Mutations in a minibinder against an SMI1/KNR4 family protein

The surface covered by the starting binder lay mainly along a helix near the N-terminus of the target, an SMI1/KNR4 family protein from Gammaproteobacteria. This helix and the loop before it offered a strip of hydrophobic side chains, bordered by acidic residues. The binder was a 92-residue helical miniprotein.

Target sequence: MSHIPLLCVKRLLEEMETSAFNPPTDEEIDKAQQELGFAFPSEYITFLKSGYDLGDIPMEALEIANTPSHVNIYEAVENARKYFNLPTSLLPICEDNGDYYCLNQSGEVVFWSHNGATNEKWSGVSAWREEMLAEFNGE

Starting binder sequence: SYTPKQMIRMIMIKVWLFRGGNDAEALDDLIEIFKKIAKKNPESQKVLDLIKKYRKEGKSVMDLMKEAKKIEVPGLTPEIVKSVLRDILKEA

A model of the two together, with the target as the first chain:
């Protein structure tokens, strides 16, 4: 019988205290765009303000946060560019087991494999989210 | 802001992801957490029983989440869940 790792419990408690339903402010969004060098499409801003709502999708969205975490978008972008050759033209918004769903410069979502770009594309964050929900729910 | 179903889902998915998608390890962790939750919120026993069933049958956390969202757990609050998590940290 294993014991739950204390780091896992600490992350759960942090999530409960900081809540994914505590969306970034307009000021935090403006700062993130400047620091990340990426103009956020309106559908992504809507997603951020919804509190990163992925419903039943078994993935974690990257978050605009001021503290270190495994979902901190600033850290994830730095790591993805440094270690996985992610182009600066792509902004990762969700991690999936070492791969990334990313925004491109036209506001589309693309899937970036750790082996490089893929042909998977969605017209925007809303279309992407709807398809991921449908796939998880078996539709 | 968290509903009971949202809290249960959040706990299940984050434990599962922490274990790298290892269902057996995640289900064991979920049993430990939900045993303590059920002591403070008896309605959560229904969730614990489902977790134990899935562990015994070798089923996945993803399938567990689909079934668990059908379970009503009145009275489960963020305060109860936070209290349980703090107790686990203090016992270490």
């Amino acid at each position: 019988m294993s014991h739950i790792p204390l780091l896992c419990v600490k992350r759960l408690l942090e999530e409960m205290e900081t809540s994914a339903f505590n969306p970034p402010t307009d000021e935090e969004i403006d700062k993130a765009q400047q620091e990340l060098g990426f103009a956020f499409p309106s559908e992504y801003i809507t997603f951020l303000k919804s509190g990163y709502d992925l419903g039943d999708i078994p993935m974690e969205a990257l978050e605009i946060a001021n503290t270190p975490s495994h979902v901190n978008i600033y850290e994830a972008v730095e790591n993805a560019r440094k270690y996985f050759n992610l182009p600066t033209s792509l902004l990762p918004i969700c991690e999936d087991n070492g791969d990334y769903y990313c925004l491109n410069q036209s506001g589309e979502v693309v899937f970036w494999s750790h082996n490089g770009a893929t042909n998977e594309k969605w017209s925007g964050v809303s279309a992407w989210r709807e398809e991921m929900l449908a796939e998880f729910n078996g539709e | 802001s968290y509903t009971p179903k949202q809290m249960i889902r959040m706990i299940m998915i984050k434990v599962w992801l922490f274990r790298g998608g290892n269902d057996a390890e995640a289900l064991d962790d979920l049993i430990e957490i939900f045993k303590k939750i059920a002591k403070k919120n008896p309605e959560s026993q229904k969730v614990l029983d489902l977790i134990k069933k899935y562990r015994k049958e070798g089923k996945s956390v993803m399938d567990l989440m689909k079934e668990a969202k059908k379970i009503e757990v009145p009275g489960l609050t963020p305060e109860i869940v936070k209290s349980v998590l703090r107790d686990i940290l203090k016992e270490a």

Binder helices 1 and 5 shared the strip around target Val9, Leu12, Leu13 and Met16, while helix 2 met target Ile4. Binder Arg9, Lys14 and Lys69 formed salt bridges with the target's acidic border of Glu15, Asp56 and Glu60. All structures and outcomes here were computational predictions of the interface, not measurements. Each variant was made from the current lead, initially the starting design, and its mutations were carried forward only if it came out ahead.

1. The variant carrying R19Q, E32M and V81Y came out behind in the prediction. In the current lead, binder Arg19 lay against target Pro5, Glu32 hydrogen-bonded to the backbone of target Ile4, and Val81 touched target Met16. Methionine cannot replace the hydrogen bonding of a carboxylate, and tyrosine may have been too bulky, but the variant could not be placed reliably, so neither explanation could be checked.

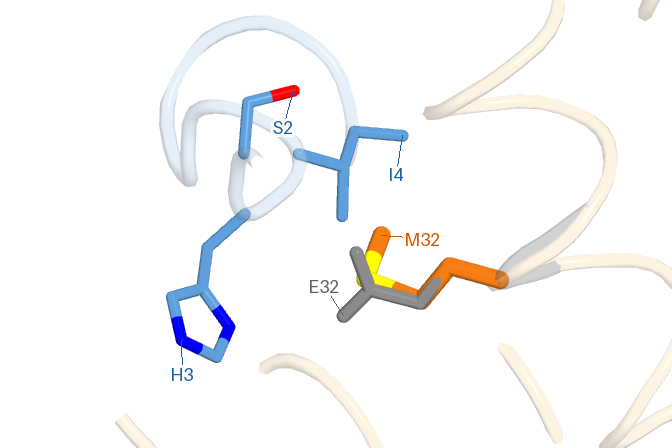
E32M is laid onto the earlier pose, with the old side chain gray, the new one orange, and target Ser2, His3 and Ile4 blue. Only one of the repeated predictions is pictured each time, with dashes for its possible hydrogen bonds; a bond that most other predictions lack is treated as absent in the text.

2. With M7N, K14L and D28E, predicted binding was essentially unchanged. Binder Asn7 kept little contact with target Met16, and position 28 stayed peripheral. Leu14 gave up salt bridges to target Glu15 and Glu60 but packed against target Arg11, Leu12, Glu15 and His70. The binder shifted, pairing its Arg9 with target Glu95 and bringing its Trp16 onto target Tyr83, which may have offset the losses.

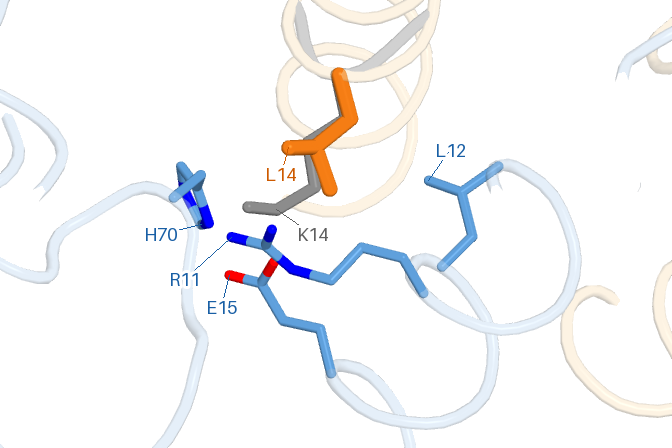
K14L is shown with target Arg11, Leu12, Glu15 and His70.

3. The combination of I13M, R86N and A92V was predicted to be neutral. In a shifted pose, binder Asn86 lost the arginine's salt bridge to target Glu17 and most of its contact with target Leu13. Met13 only grazed the target, and Val92 rested on target Leu6 as alanine had. The salt bridge therefore seemed dispensable in this setting.

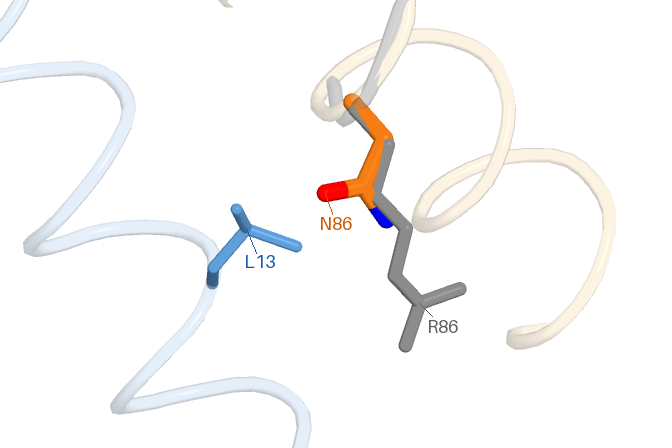
R86N is shown beside target Leu13.

4. F18L and R19E left predicted binding about the same. The smaller Leu18 still reached target Cys8 and Arg11 but no longer Pro5 or Leu7, and Glu19 kept only a trace of contact with target Pro5. The pose moved, adding a salt bridge from binder Arg9 to target Glu60 that perhaps compensated for the thinner packing.

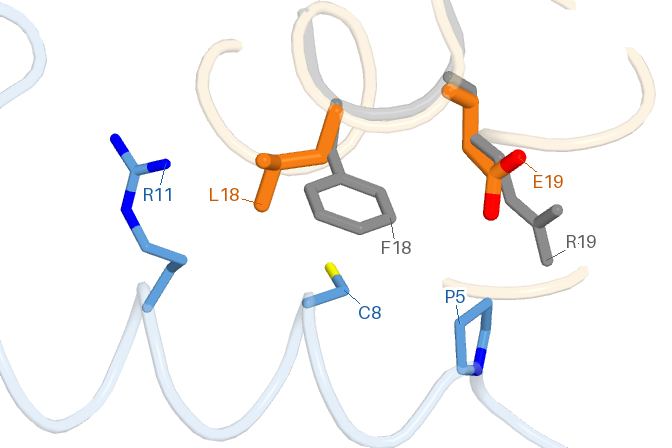
F18L and R19E are shown with target Pro5, Cys8 and Arg11.

5. R9Y, M65K and K82W produced a poorer predicted binder. Binder Arg9 had paired with target Asp56 and hydrogen-bonded to the backbone of target Gly55, Met65 had brushed the same aspartate, and Lys82 had lain across target Leu13 and Met16. A rigid indole may fit poorly where a flexible lysine stem did, although without a dependable pose the cause remained open.

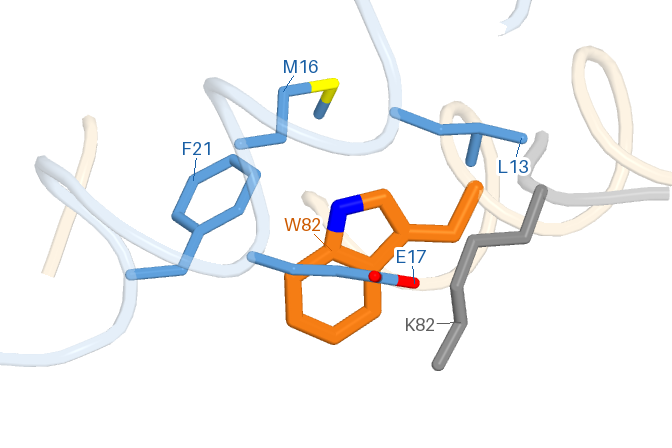
K82W is shown with target Leu13, Met16, Glu17 and Phe21.

6. The L17A and K69P variant came out level in the prediction. Binder position 17 lost its packing against target Glu60, and position 69 its salt bridge to target Asp56. Neither replacement made a steady contact, and proline usually strains a helix, so the contacts did not explain why the pair was tolerated.

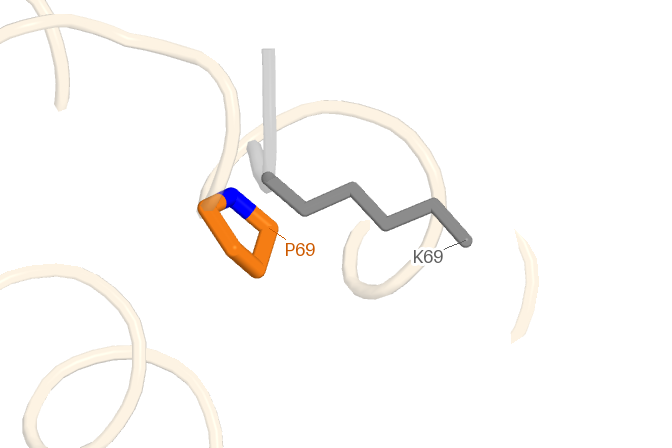
K69P is shown with no target residue near enough to be drawn.

7. F18A, D29H and L85G were together predicted to be deleterious. Binder Phe18 had covered target Pro5, Leu7, Cys8 and Arg11, Leu85 had sat among target Val9, Leu12 and Leu13, and Asp29 had touched target Ile4. No reliable complex emerged. Removing two large hydrophobic side chains was a plausible cause, and glycine may also have loosened helix 5.

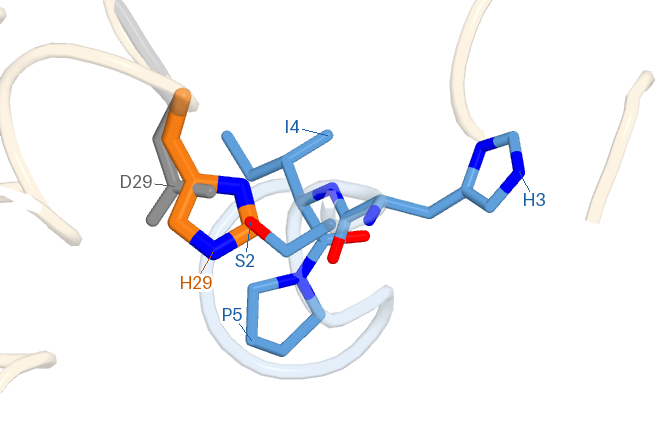
D29H is laid onto the earlier pose beside target Ser2, His3, Ile4 and Pro5.

8. With D29F, P78D and L89K, predicted binding was reduced. In the current lead, binder Asp29 met target Ile4, Pro78 skimmed target Met16, and Leu89 packed against target Leu6 and Val9. The variant's placement was uncertain, but new charges beside the hydrophobic strip, particularly Lys89, could have been costly to bury.

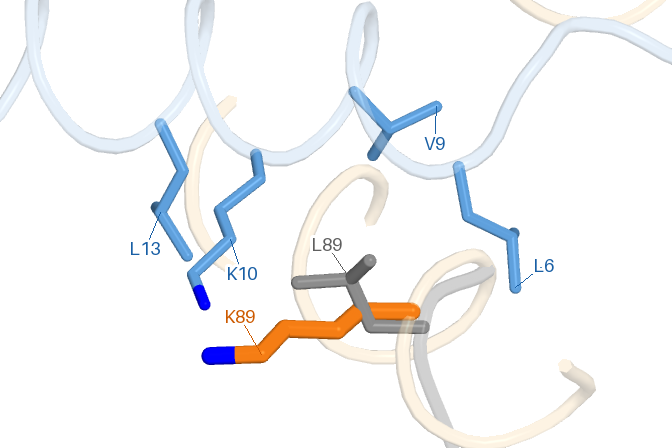
L89K is laid onto the earlier pose beside target Leu6, Val9, Lys10 and Leu13.

9. V15I with F18W was predicted to be neutral. Binder Ile15, like valine, made only glancing contact. Trp18 retained target Pro5, Leu7 and Cys8 but not Arg11, while nearby contacts were both gained and lost. This patch appeared to accept a larger aromatic ring without rewarding it.

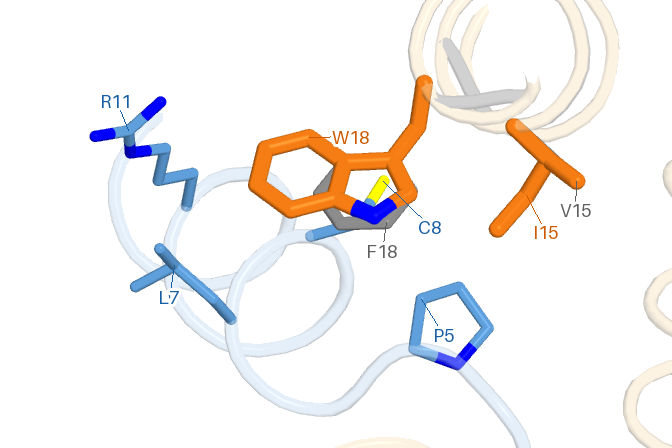
F18W and V15I are shown with target Pro5, Leu7, Cys8 and Arg11.

10. The variant carrying Q6K and K14D came out ahead in the prediction and became the current lead. Binder position 6 left target Phe21 for faint contacts with target Gly55, Ile57 and Glu60. Asp14 still touched target Leu12, but lost both of the lysine's salt bridges and put a negative charge near target Glu15. Since that looked unfavorable locally, the benefit may have come from the accompanying shift in pose, which paired binder Arg9 with target Glu60 and settled binder Met10 onto target Leu12 and His70. Neither mutation could be credited alone.

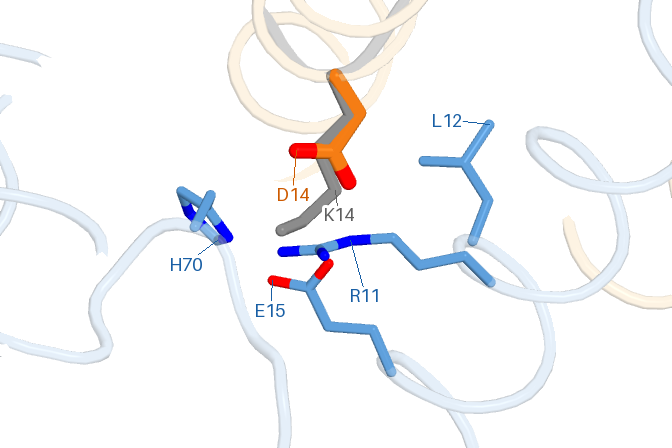
K14D is shown with target Arg11, Leu12, Glu15 and His70.

11. R9K, G20F and G21N reduced predicted binding. In the new current lead, binder Arg9 formed salt bridges with target Glu60 and Glu95, and hydrogen bonds with target Asn97 and the backbone of Pro58 and Glu95. Of these bonds, Lys9 kept the Glu95 salt bridge and the link to Pro58. Positions 20 and 21 stayed marginal, yet binder Trp16 and Leu17 came away from target Tyr83. Replacing the flexible glycines may have distorted the adjoining loop, so the loss could not be assigned to R9K.

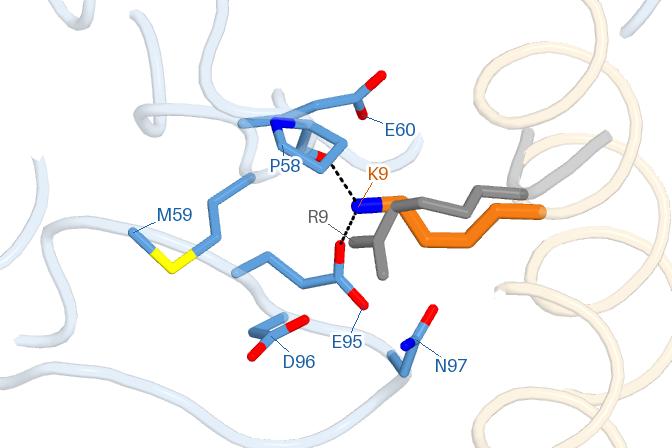
R9K is shown with target Pro58, Glu60, Glu95 and Asn97.

12. R19K, M65F and K69R gave a far poorer predicted binder. Binder Arg19 had hydrogen-bonded to the backbone of target His3 and touched target Pro5, Met65 had rested on target Asn97, and Lys69 had paired with target Asp96. The variant had no trustworthy pose. Because all charges were preserved, side-chain shape or hydrogen-bond geometry was the likelier problem.

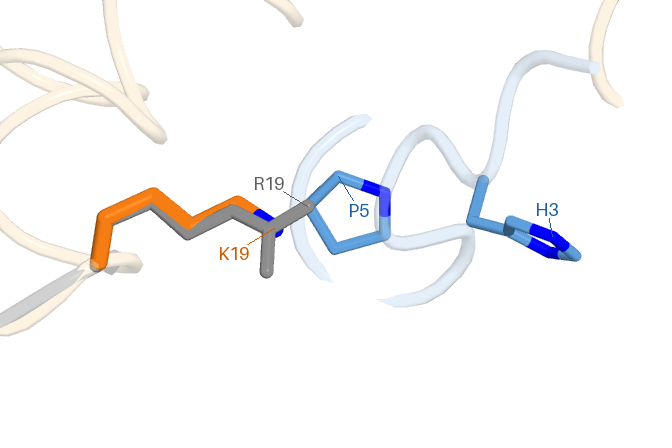
R19K is laid onto the earlier pose beside target His3 and Pro5.

13. The V15W, V81Y and K82W variant came out far behind in the prediction. Binder Val15 had lain just within reach of target Cys8 and Leu12, while Val81 and Lys82 had both covered target Met16. The complex could not be modelled with confidence. Large rings may have crowded the target helix, consistent with variants 1 and 5, which each included one of these mutations.

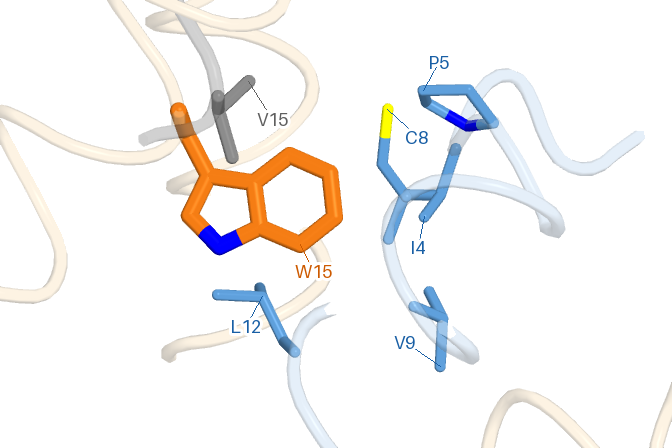
V15W is shown with target Ile4, Pro5, Cys8, Val9 and Leu12.

14. The set W16H, R19E and M65S was predicted to be deleterious. Binder His16 lost the tryptophan's packing against target Tyr83 and Phe84, and Glu19 could not donate a hydrogen bond to the backbone of target His3. Ser65 still touched target Asn97. The lost aromatic packing was a reasonable suspect, since R19E had been tolerated in variant 4, although that earlier lead had no His3 bond to lose.

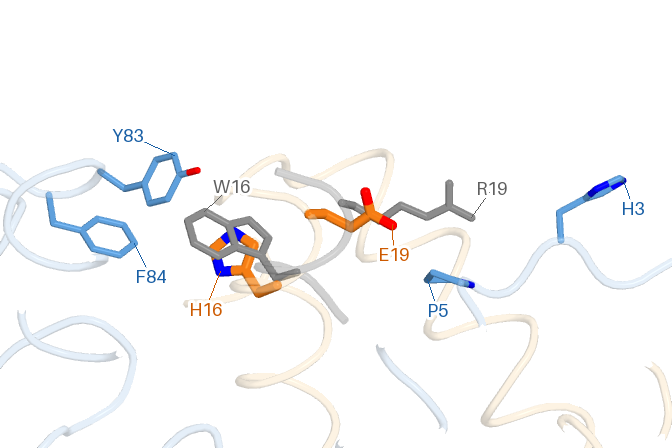
R19E and W16H are shown with target His3, Pro5, Tyr83 and Phe84.

15. After K5F, R9E and I88V, predicted binding was about unchanged. Binder Phe5 stayed on target Pro58, and Val88 on target Ile4 and Val9. Glu9 gave up the arginine's whole polar network and faced like charges on target Glu60 and Glu95. A new salt bridge from binder Asp14 to target Arg11 may have compensated, but the network seemed less important than its extent suggested.

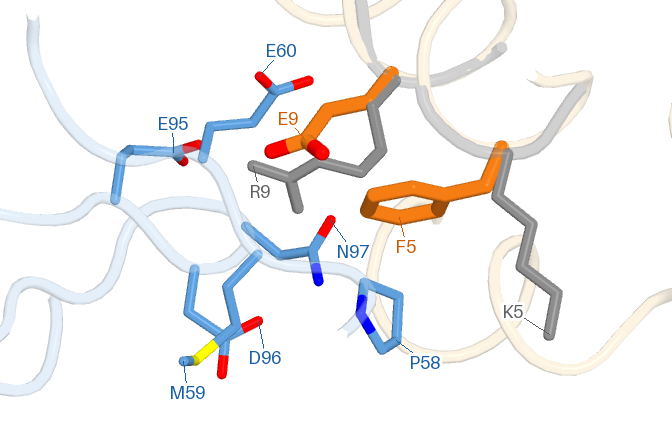
R9E and K5F are shown with target Pro58, Glu60, Glu95 and Asn97.

16. M10Q with F18Y came out behind in the prediction. Binder Gln10 stayed against target Leu12, Glu15 and His70 and gained a hydrogen bond to that glutamate, but lost target Met16. Tyr18 kept target Pro5 and Cys8 while losing Leu7. Both mutations added polarity over the hydrophobic strip, and the new bond apparently did not repay the lost packing.

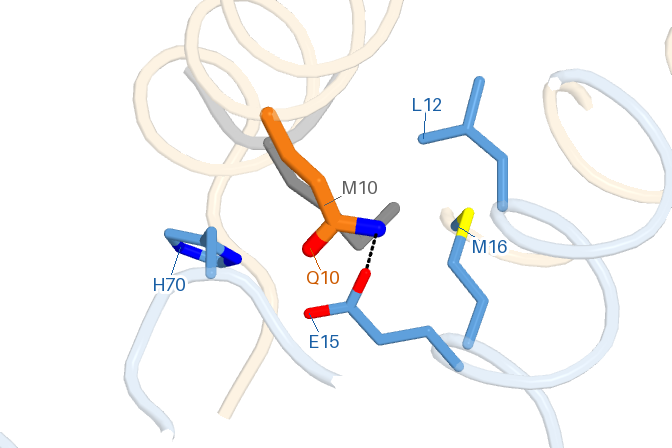
M10Q is shown with target Leu12, Glu15, Met16 and His70.

17. With R9K, D29T and K69E, predicted binding was improved, and the variant became the current lead. Binder Lys9 kept only the hydrogen bond to the backbone of target Pro58. Thr29 added one to the backbone of target His3, and nearby binder Lys36 reached target Ile4. Glu69 traded a salt bridge with target Asp96 for packing on target Pro58 and a hydrogen bond to target Asn97, despite the neighboring like charge. The new bonds and packing may have outweighed the lost charge pairs.

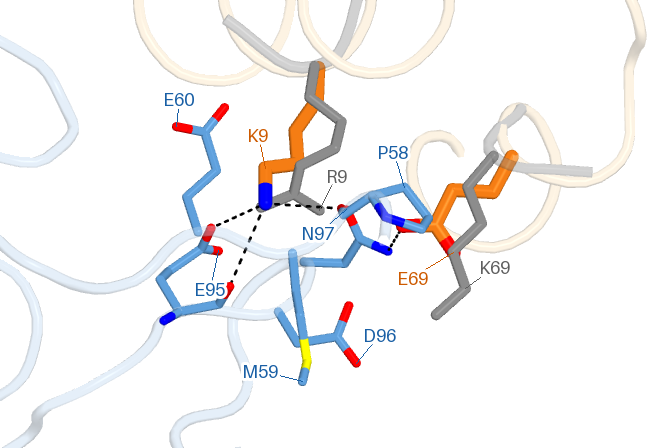
R9K and K69E are shown with target Pro58, Glu60, Glu95, Asp96 and Asn97.

18. M12F, I13M and I33M yielded a far better predicted binder, which became the current lead. Binder position 12 still made no steady target contact, while Met13 and Met33 met target His70 and Ile4, respectively, as the isoleucines had. Binder Lys6 gained target Pro58, and binder Ile11 lost target Leu12. These small changes did not explain so large a gain. Flexible methionines may have fitted this pose better, or Phe12 may have steadied the fold, but none was tested alone, and I13M had also appeared in neutral variant 3.

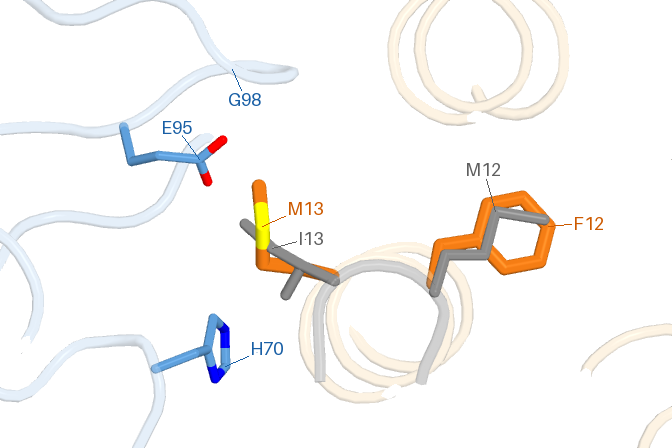
I13M and M12F are shown with target His70, Glu95 and Gly98.

Variant 18 was the best design overall, with a confidently modelled interface and far better predicted binding than the start. It carried Q6K, R9K, M12F, I13M, K14D, D29T, I33M and K69E.

Final binder sequence: SYTPKKMIKMIFMDVWLFRGGNDAEALDTLIEMFKKIAKKNPESQKVLDLIKKYRKEGKSVMDLMKEAEKIEVPGLTPEIVKSVLRDILKEA

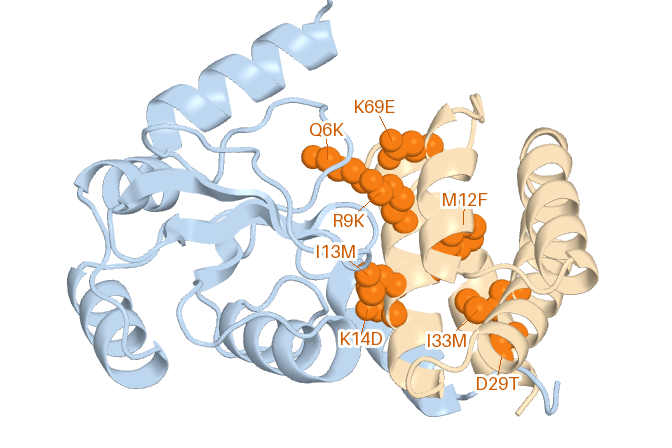
The whole final complex is shown with the target pale blue, the binder pale orange, and side chains that differ from the start as orange spheres.

The predictions favored close, largely nonpolar coverage of the target's N-terminal helix, although all mutations were tested in groups and individual roles remained inferences. Binder Met10 covered target Leu12 and Met16, Phe18 covered target Pro5, Leu7 and Cys8, and binder Val81, Leu85, Ile88, Leu89 and the Lys82 stem lined the rest of the strip. On its flanks, the favored design placed hydrophobic Trp16 and Leu17 against target Tyr83, Met13 against target His70, and Met33 against target Ile4. Its polar anchors included hydrogen-bond donors at binder positions 19 and 29 for the backbone of target His3, and hydrogen-bonding side chains at 9 and 69 for target Asn97. Individual salt bridges were often expendable, so matching the acidic border with positive charge was a poor guide.

The predictions disfavored combinations that put bulky aromatics at binder positions 15, 65, 81 or 82, added polarity at 10 or 89, cut 18 and 85 down to minimal residues, or replaced Trp16 or the glycines at 20 and 21.